# Fitting a nanobody to a uracil-DNA glycosylase surface

How can a binder cover nonpolar side chains while also satisfying the backbone groups and charges between them? That is the problem posed by this site, a patch of strands, loops and helices on a uracil-DNA glycosylase family protein from Eubacteriales.

Target sequence: MKLHFFLPYLMDEIQLIAPKMIVTLGNVPLKAVSGDNSMNIGDVHGKPYTLTDGRILFPLYHPAAIIYNRALTQVYQEDLVTLKDFFGTL

Starting nanobody: QVQLVESGGGLVQAGGSLRLSCAASGSISRIFRMGWYRQAPGKQRELVAAITDEGRTNYADSVKGRFTISRDNAKNTVYLQMNSLKPGDTAVYYCNLYIQRGRRLYSYWGQGTQVTVSS

Structure prediction before any mutation:
Amino acid sequence: MKLHFFLPYLMDEIQLIAPKMIVTLGNVPLKAVSGDNSMNIGDVHGKPYTLTDGRILFPLYHPAAIIYNRALTQVYQEDLVTLKDFFGTL
Amino acid sequence: QVQLVESGGGLVQAGGSLRLSCAASGSISRIFRMGWYRQAPGKQRELVAAITDEGRTNYADSVKGRFTISRDNAKNTVYLQMNSLKPGDTAVYYCNLYIQRGRRLYSYWGQGTQVTVSS
């Protein structure tokens, strides 16, 4: 499966292609990977962060959130464009 | 605040060369990555070349062997040497930087410089 930024099943392939980058979907993995319970997906989505081990964290809304809030569709699409642009520079 | 000033664009005949420059000024901390993107009319913006603070480079397949990215860290400046230009290289070229502030990487974009390659 190629990295197309629209499918959550690409997280292992994203890590294999860009081993220093972790994409998280939703609040639970965001807080686990960052080690920071004060981070909230609403504040940090679509923004790359450095982790203490040198890896890059790129948080996204969980795709299921779009089902419950269609206003997030364009936000999610814009964040995927940002991710694609950023990934191409690694 | 960070300001980006792009220069070096213009009109050139096919087979010619141009050198783009992008100088960053203002509140500059660690520049994680510098890069060039381009957008032709009716097309999506695409990565052309990028260089990290460790010196690793990445090029679009369409420009490999013809374009060379470099950076001057003392001047906070990134360059794109463009050789063997083709009409298909015609586009607006945008400088992009990622600057690290704390643990977040912030993106900054230039306003773009036109490159036009005539047949």

All structures here come from models, and their effects on binding are computed rather than measured. Numbering runs sequentially along each chain, without an antibody scheme. Mutations always belong to the binder, whose variable loops are CDR1, CDR2 and CDR3. Each trial starts from, and is compared with, the best design so far, called the parent sequence. Only improvements are carried forward.

## CDR1 and CDR3 across the strand and helix

Binder Y98 rests on target P48 and F86, and binder R104 on target K47 and Y49. What does Y98E/R104K do? It is predicted to be strongly deleterious, and the complex cannot be modelled reliably. Glutamate probably suits those nonpolar neighbors poorly, while lysine keeps a positive charge beside target K47.

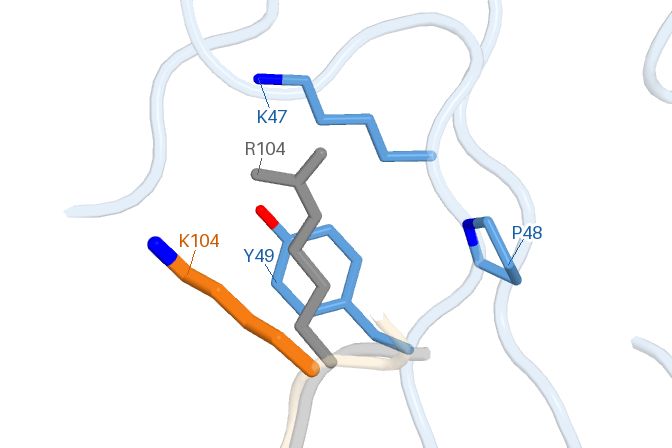
R104K near target K47, P48 and Y49, with the old side chain gray, the new one orange and target residues blue. Dashes in these pictures mark polar contacts in a single prediction; only those that persist from model to model count as bonds in the text.

What follows from R33Y/Q100L/R103G, where the old side chains respectively hydrogen-bond to target T89, hydrogen-bond to target T50 and form a salt bridge with target D36? Predicted affinity falls sharply. The new contacts are uncertain, but replacing several polar partners at once may be costly, and glycine could loosen CDR3.

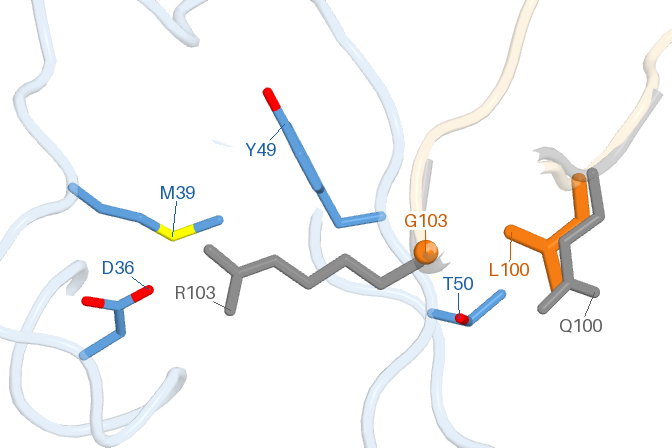
R103G and Q100L overlaid on the parent's pose, near target D36, Y49 and T50.

Binder F32 touches target I56, and binder Y98 covers target P48 and F86. How does F32T/Y98F fare? It gives a large predicted loss, with no dependable placement. Either the missing ring at 32 or the missing hydroxyl at 98 could be responsible.

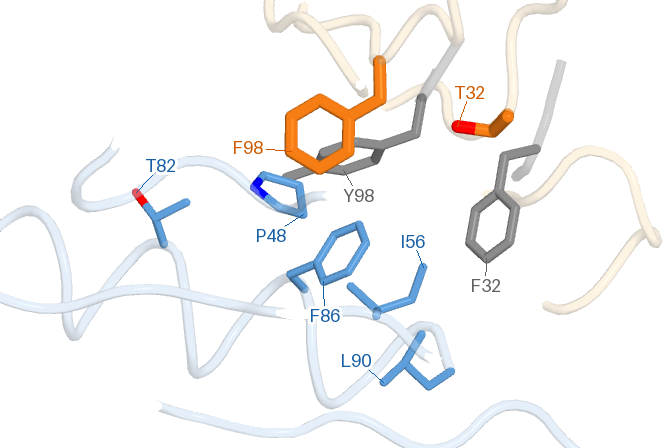
Y98F and F32T with target P48, I56 and F86.

What about R33N/R103T, given that binder R33 bonds to target T89 and binder R103 to target D36 and T50? The pair is predicted to be deleterious. Its geometry is unresolved, though the shorter, neutral threonine could not keep the salt bridge.

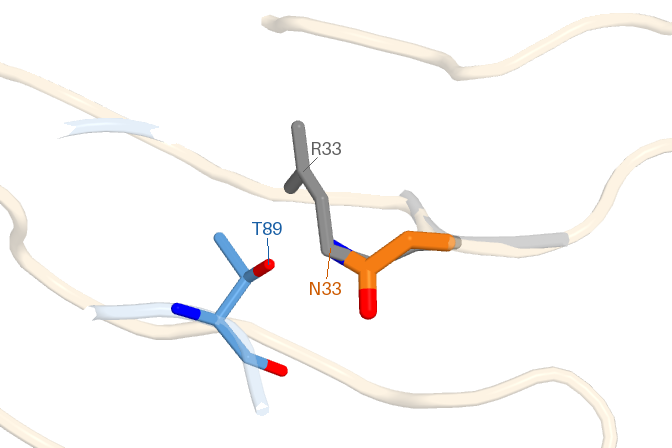
R33N overlaid on the parent's pose, beside target T89.

How does F32L/R33L affect CDR1, where the old residues meet target I56 and T89? A large predicted loss follows, and the binder's position is uncertain. Leucine supplies neither a flat ring nor a side-chain hydrogen bond, and either absence may matter.

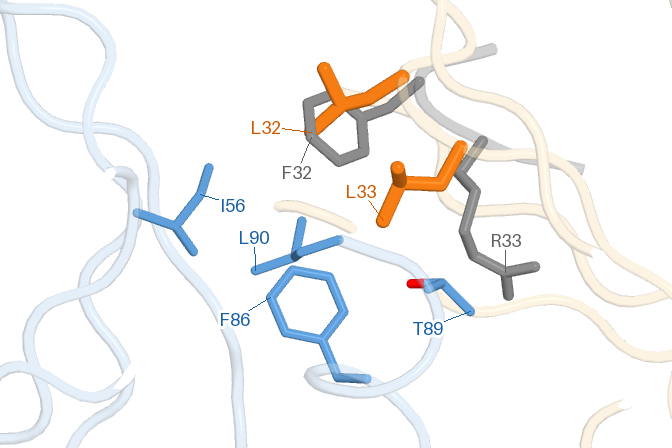
R33L and F32L near target I56, F86 and T89.

R33T/Q100H/R104I replaces the partners of target T89, of T50, and of K47 and Y49. Which way does predicted affinity move? It falls. Isoleucine removes a like-charge pairing, but without a trustworthy structure the reason for the net loss is unclear.

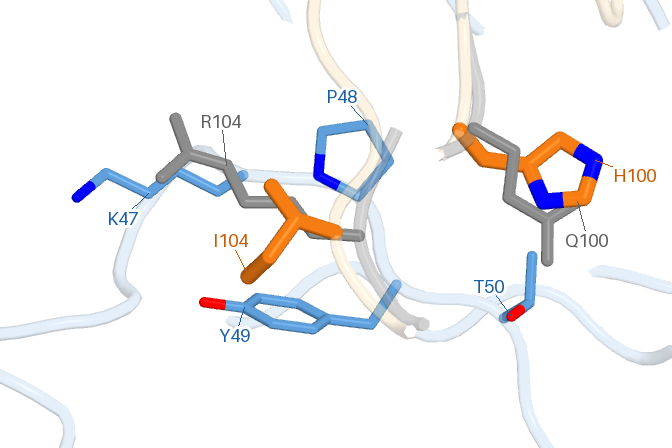
R104I and Q100H overlaid on the parent's pose, near target K47, Y49 and T50.

## CDR2 and its neighbors at the target's C-terminus

Binder R33 hydrogen-bonds to target T89, and binder N58 to the backbone of target G88. What comes of R33S/N58R? It is predicted to be beneficial and becomes the parent sequence. Binder S33 only grazes target T89, while R58 bonds to the backbones of target F87 and G88. Binder F32, Y98 and W109 gain packing on target L90, T89 and D85 respectively, although binder A50 loses its packing on target T89, and binder Y98 on target P48. Arginine plausibly suits the exposed carbonyls at a helix end, but serine may also contribute by making room.

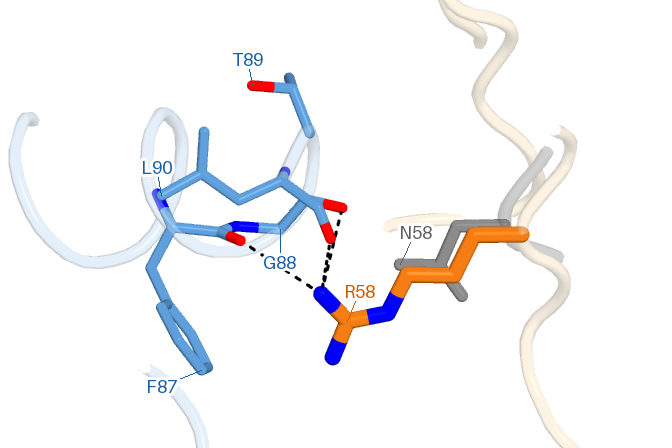
N58R with target F87, G88, T89 and L90.

Binder A50 now skims target G88 and T89, Y98 lies against target F86 and T89, and R103 bonds to target D36 and T50. What does A50Y/Y98F/R103Y bring? Predicted affinity drops steeply, and no reliable arrangement emerges. Crowding at 50, the lost hydroxyl and the lost charge are all possible causes.

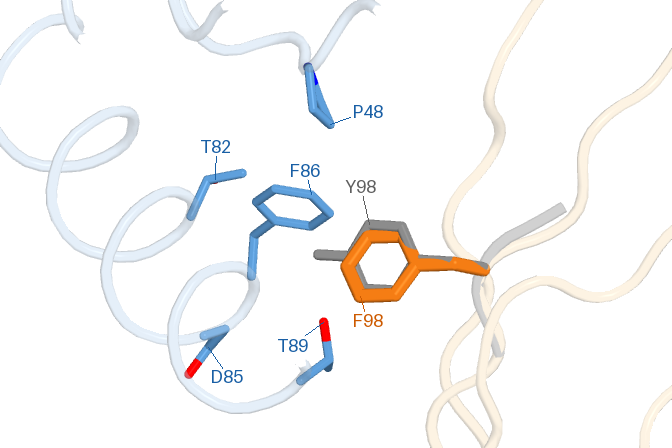
Y98F overlaid on the parent's pose, near target D85, F86 and T89.

Binder F32 contacts target F86 and L90, and R58 holds the target's helix end. Binder L105 pairs its backbone with target P48 and nestles against target P48, T50 and F86. How does F32D/R58N/L105I compare? It is predicted to be strongly deleterious. The binder shifts, D32 and N58 find no lasting partners, and I105 keeps only target P48. A charge facing nonpolar residues and a shorter reach at 58 are plausible causes, though no mutation is isolated.

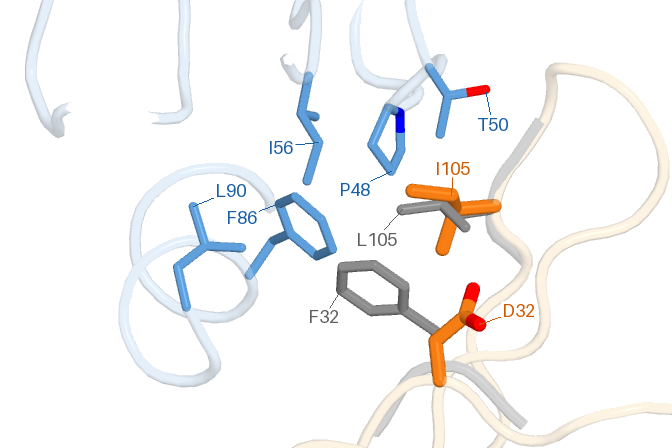
L105I and F32D with target P48, T50, F86 and L90.

What does Y98E/R104K do in this parent sequence, with Y98 on target F86 and T89 and R104 on target K47 and Y49? Again the predicted loss is large and the geometry uncertain. The cost of burying glutamate remains a reasonable explanation.

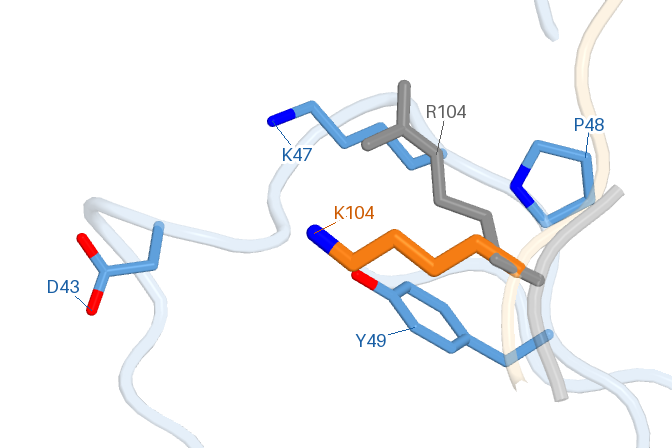
R104K overlaid on the parent's pose, near target K47 and Y49.

Binder N96 brushes target T89, while L105 fits against target P48, T50 and F86. What is the effect of N96F/L105W? Predicted affinity falls a long way. The complex has no convincing model, so overcrowding by the larger rings is only a guess.

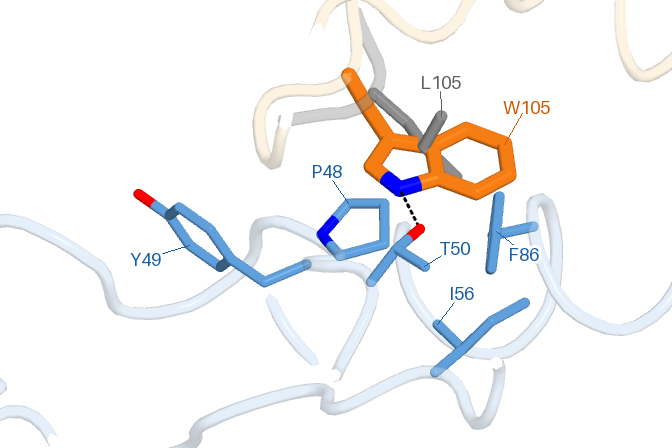
L105W among target P48, T50 and F86.

And R58Y/Y98H/R103E, which replaces the partners of target F87 and G88, of F86 and T89, and of D36 and T50? This trial yields a large predicted loss with unresolved contacts. Glutamate may repel target D36, and tyrosine cannot reproduce arginine's spread of hydrogen-bond donors.

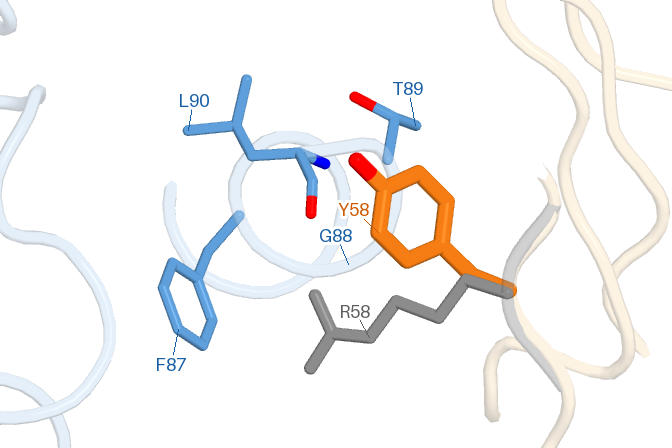
R58Y overlaid on the parent's pose, beside target F87, G88 and L90.

## The strand edge and the nonpolar patch beside it

Binder R30 has no lasting target contact, and L105 sits on target P48, T50 and F86. What happens with R30S/L105I? The result is a large predicted gain, and both mutations enter the parent sequence. I105 keeps those partners and the backbone bond to target P48. Binder A50 and Q100 gain packing on target T89 and T50 respectively, and binder R56 and R58 now bond to the backbone of target L90, with R58 releasing target F87.

The contacts at the mutated positions do not explain the gain. Isoleucine, branched near the backbone, may favor an extended strand, but it also appears in the unfavorable F32D/R58N/L105I, and R30S could act indirectly.

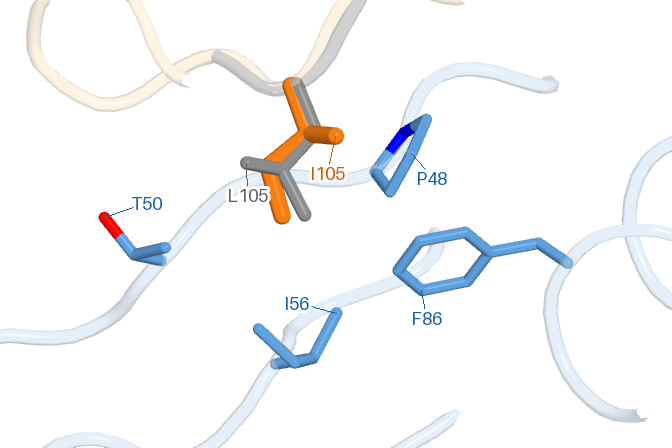
L105I with target P48, T50, I56 and F86.

With binder S33 grazing target T89 and Y98 resting on target F86 and T89, how does S33T/Y98I perform? It is predicted to be highly deleterious. No placement is dependable, but isoleucine may be a poor substitute for tyrosine's long, flat shape.

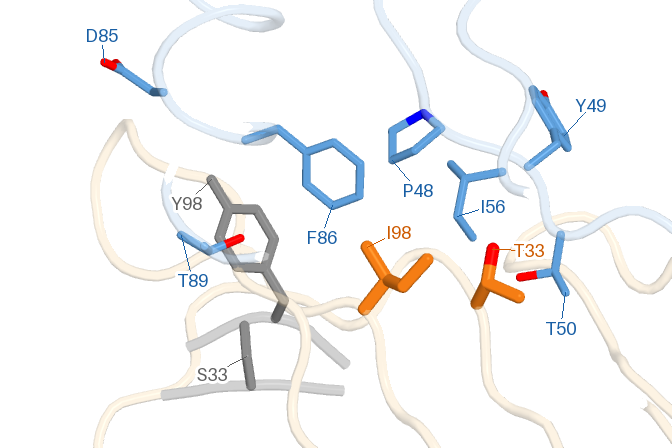
Y98I and S33T near target P48, F86 and T89.

Binder R58 now both bonds to and leans on target L90, and Y98 still covers target F86 and T89. What does R58Y/Y98K change? Predicted affinity declines sharply, leaving the structure in doubt. Lysine may be costly to bury, and losing arginine could weaken the hold on the target's tail.

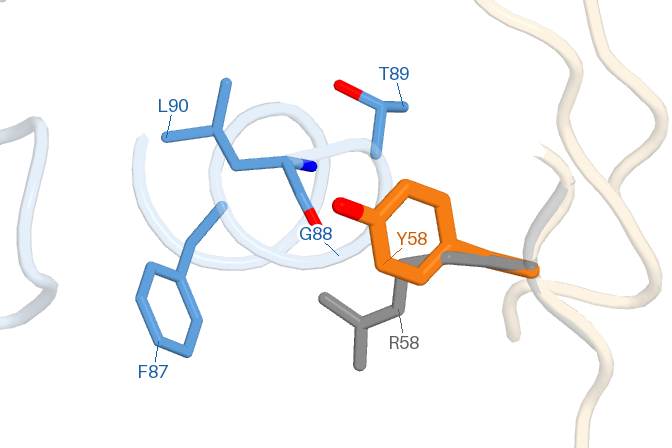
R58Y overlaid on the parent's pose, near target G88, T89 and L90.

Binder F32 touches target I56, F86 and L90, R58 holds target L90, and R104 lies along target K47 and Y49. Where does F32L/R58Y/R104K lead? It leads to a large predicted loss, without a reliable complex. The changes at 32 and 104 preserve nonpolar character and charge, so shape may matter there, or R58Y may dominate.

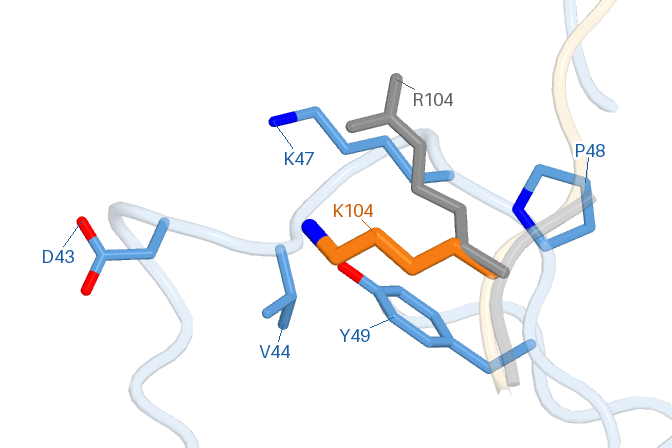
R104K overlaid on the parent's pose, near target V44, K47 and Y49.

Binder Q100 hydrogen-bonds to target T50, R104 lies against target K47 and Y49, and Y106 has no consistent partner. What results from Q100R/R104W/Y106D? Predicted affinity rises, making this the parent sequence. W104 spreads over target M39, V44, K47, P48 and Y49, while R100 and D106 make no lasting contact. Binder R103 loses its salt bridge but gains packing on target T52 and a bond to the backbone of target T50. Binder F32 leaves target I56, and I105 leaves target T50. Broader packing and relief of repulsion at 104 probably help, although the other mutations may share the credit.

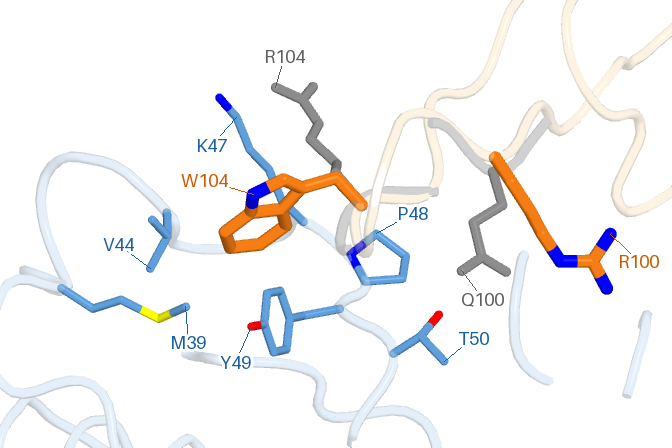
R104W and Q100R with target M39, V44, K47, P48, Y49 and T50.

Binder F32 meets target F86 and L90, the binder's own T52 skims target T89, and Y98 meets target F86 and T89. How does F32Y/T52S/Y98A turn out? It is predicted to be strongly deleterious. The binder docks differently, with Y32 just brushing target T52 and neither S52 nor A98 holding a contact. Removing the ring at 98 may take away a central support.

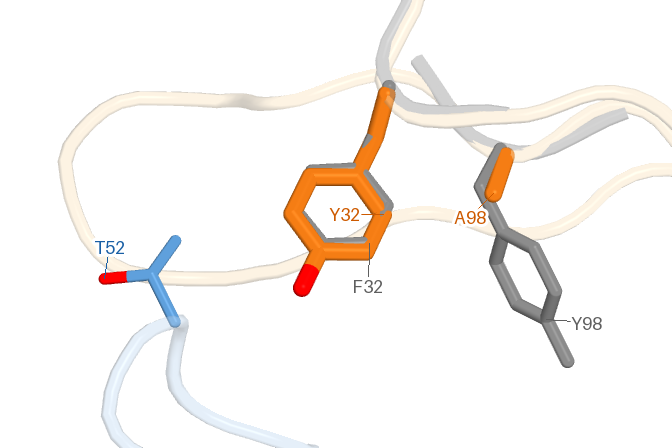
F32Y and Y98A with target T52, the old binder overlaid on the new pose.

What of F32Y/I105T, where F32 lies on target F86 and L90, and I105 on target P48 and F86? Predicted affinity falls steeply. Y32 contacts target F86 and bonds to the backbone of target T89, while T105 keeps target P48 but loses F86. Binder R58 also loses its bond to target L90. The new contacts apparently fail to repay these losses.

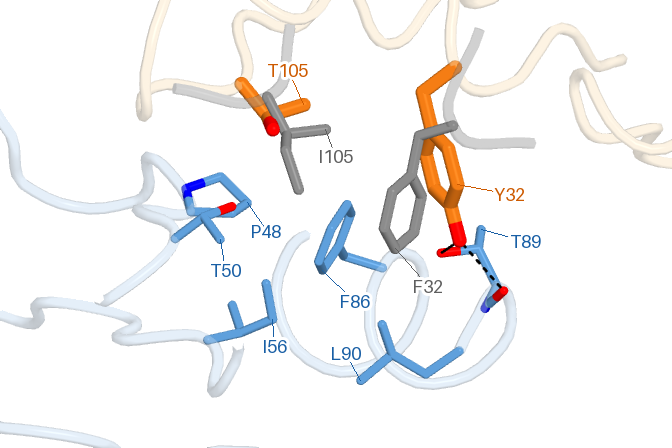
I105T and F32Y near target P48, F86, T89 and L90.

## The whole interface

The best design carries R30S/R33S/N58R/Q100R/R104W/L105I/Y106D. It shows a large predicted gain over the start, and its interface is modelled with confidence.

Final sequence: QVQLVESGGGLVQAGGSLRLSCAASGSISSIFSMGWYRQAPGKQRELVAAITDEGRTRYADSVKGRFTISRDNAKNTVYLQMNSLKPGDTAVYYCNLYIRRGRWIDSYWGQGTQVTVSS

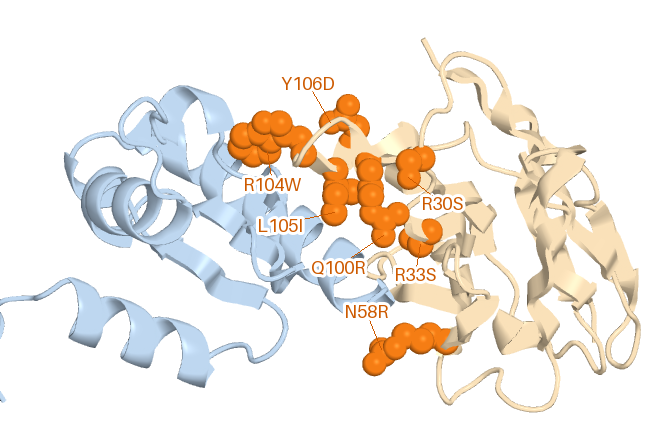
The final complex, with the target pale blue, the binder pale orange and side chains that differ from the start as orange spheres.

The predictions favor nonpolar cover for target F86, supplied by phenylalanine at binder position 32, tyrosine at 98 and isoleucine at 105. Along the strand, binder R103 and I105 pair their backbones with target T50 and P48, while a broad aromatic side chain at 104 covers the patch around target V44 and Y49. At the target's C-terminus, the long hydrogen-bond donors R56 and R58 of the binder reach the backbone of target L90. Binder framework residues Y37, R45 and W109, never varied here, meet target D85 with a hydrogen bond, a salt bridge and packing.

Every trial combines mutations, so these preferences are inferences. The predictions disfavor combinations that replace binder F32 or Y98, even with similar rings, that give up arginine at 58 or 103, or that put a polar or very bulky side chain at 105.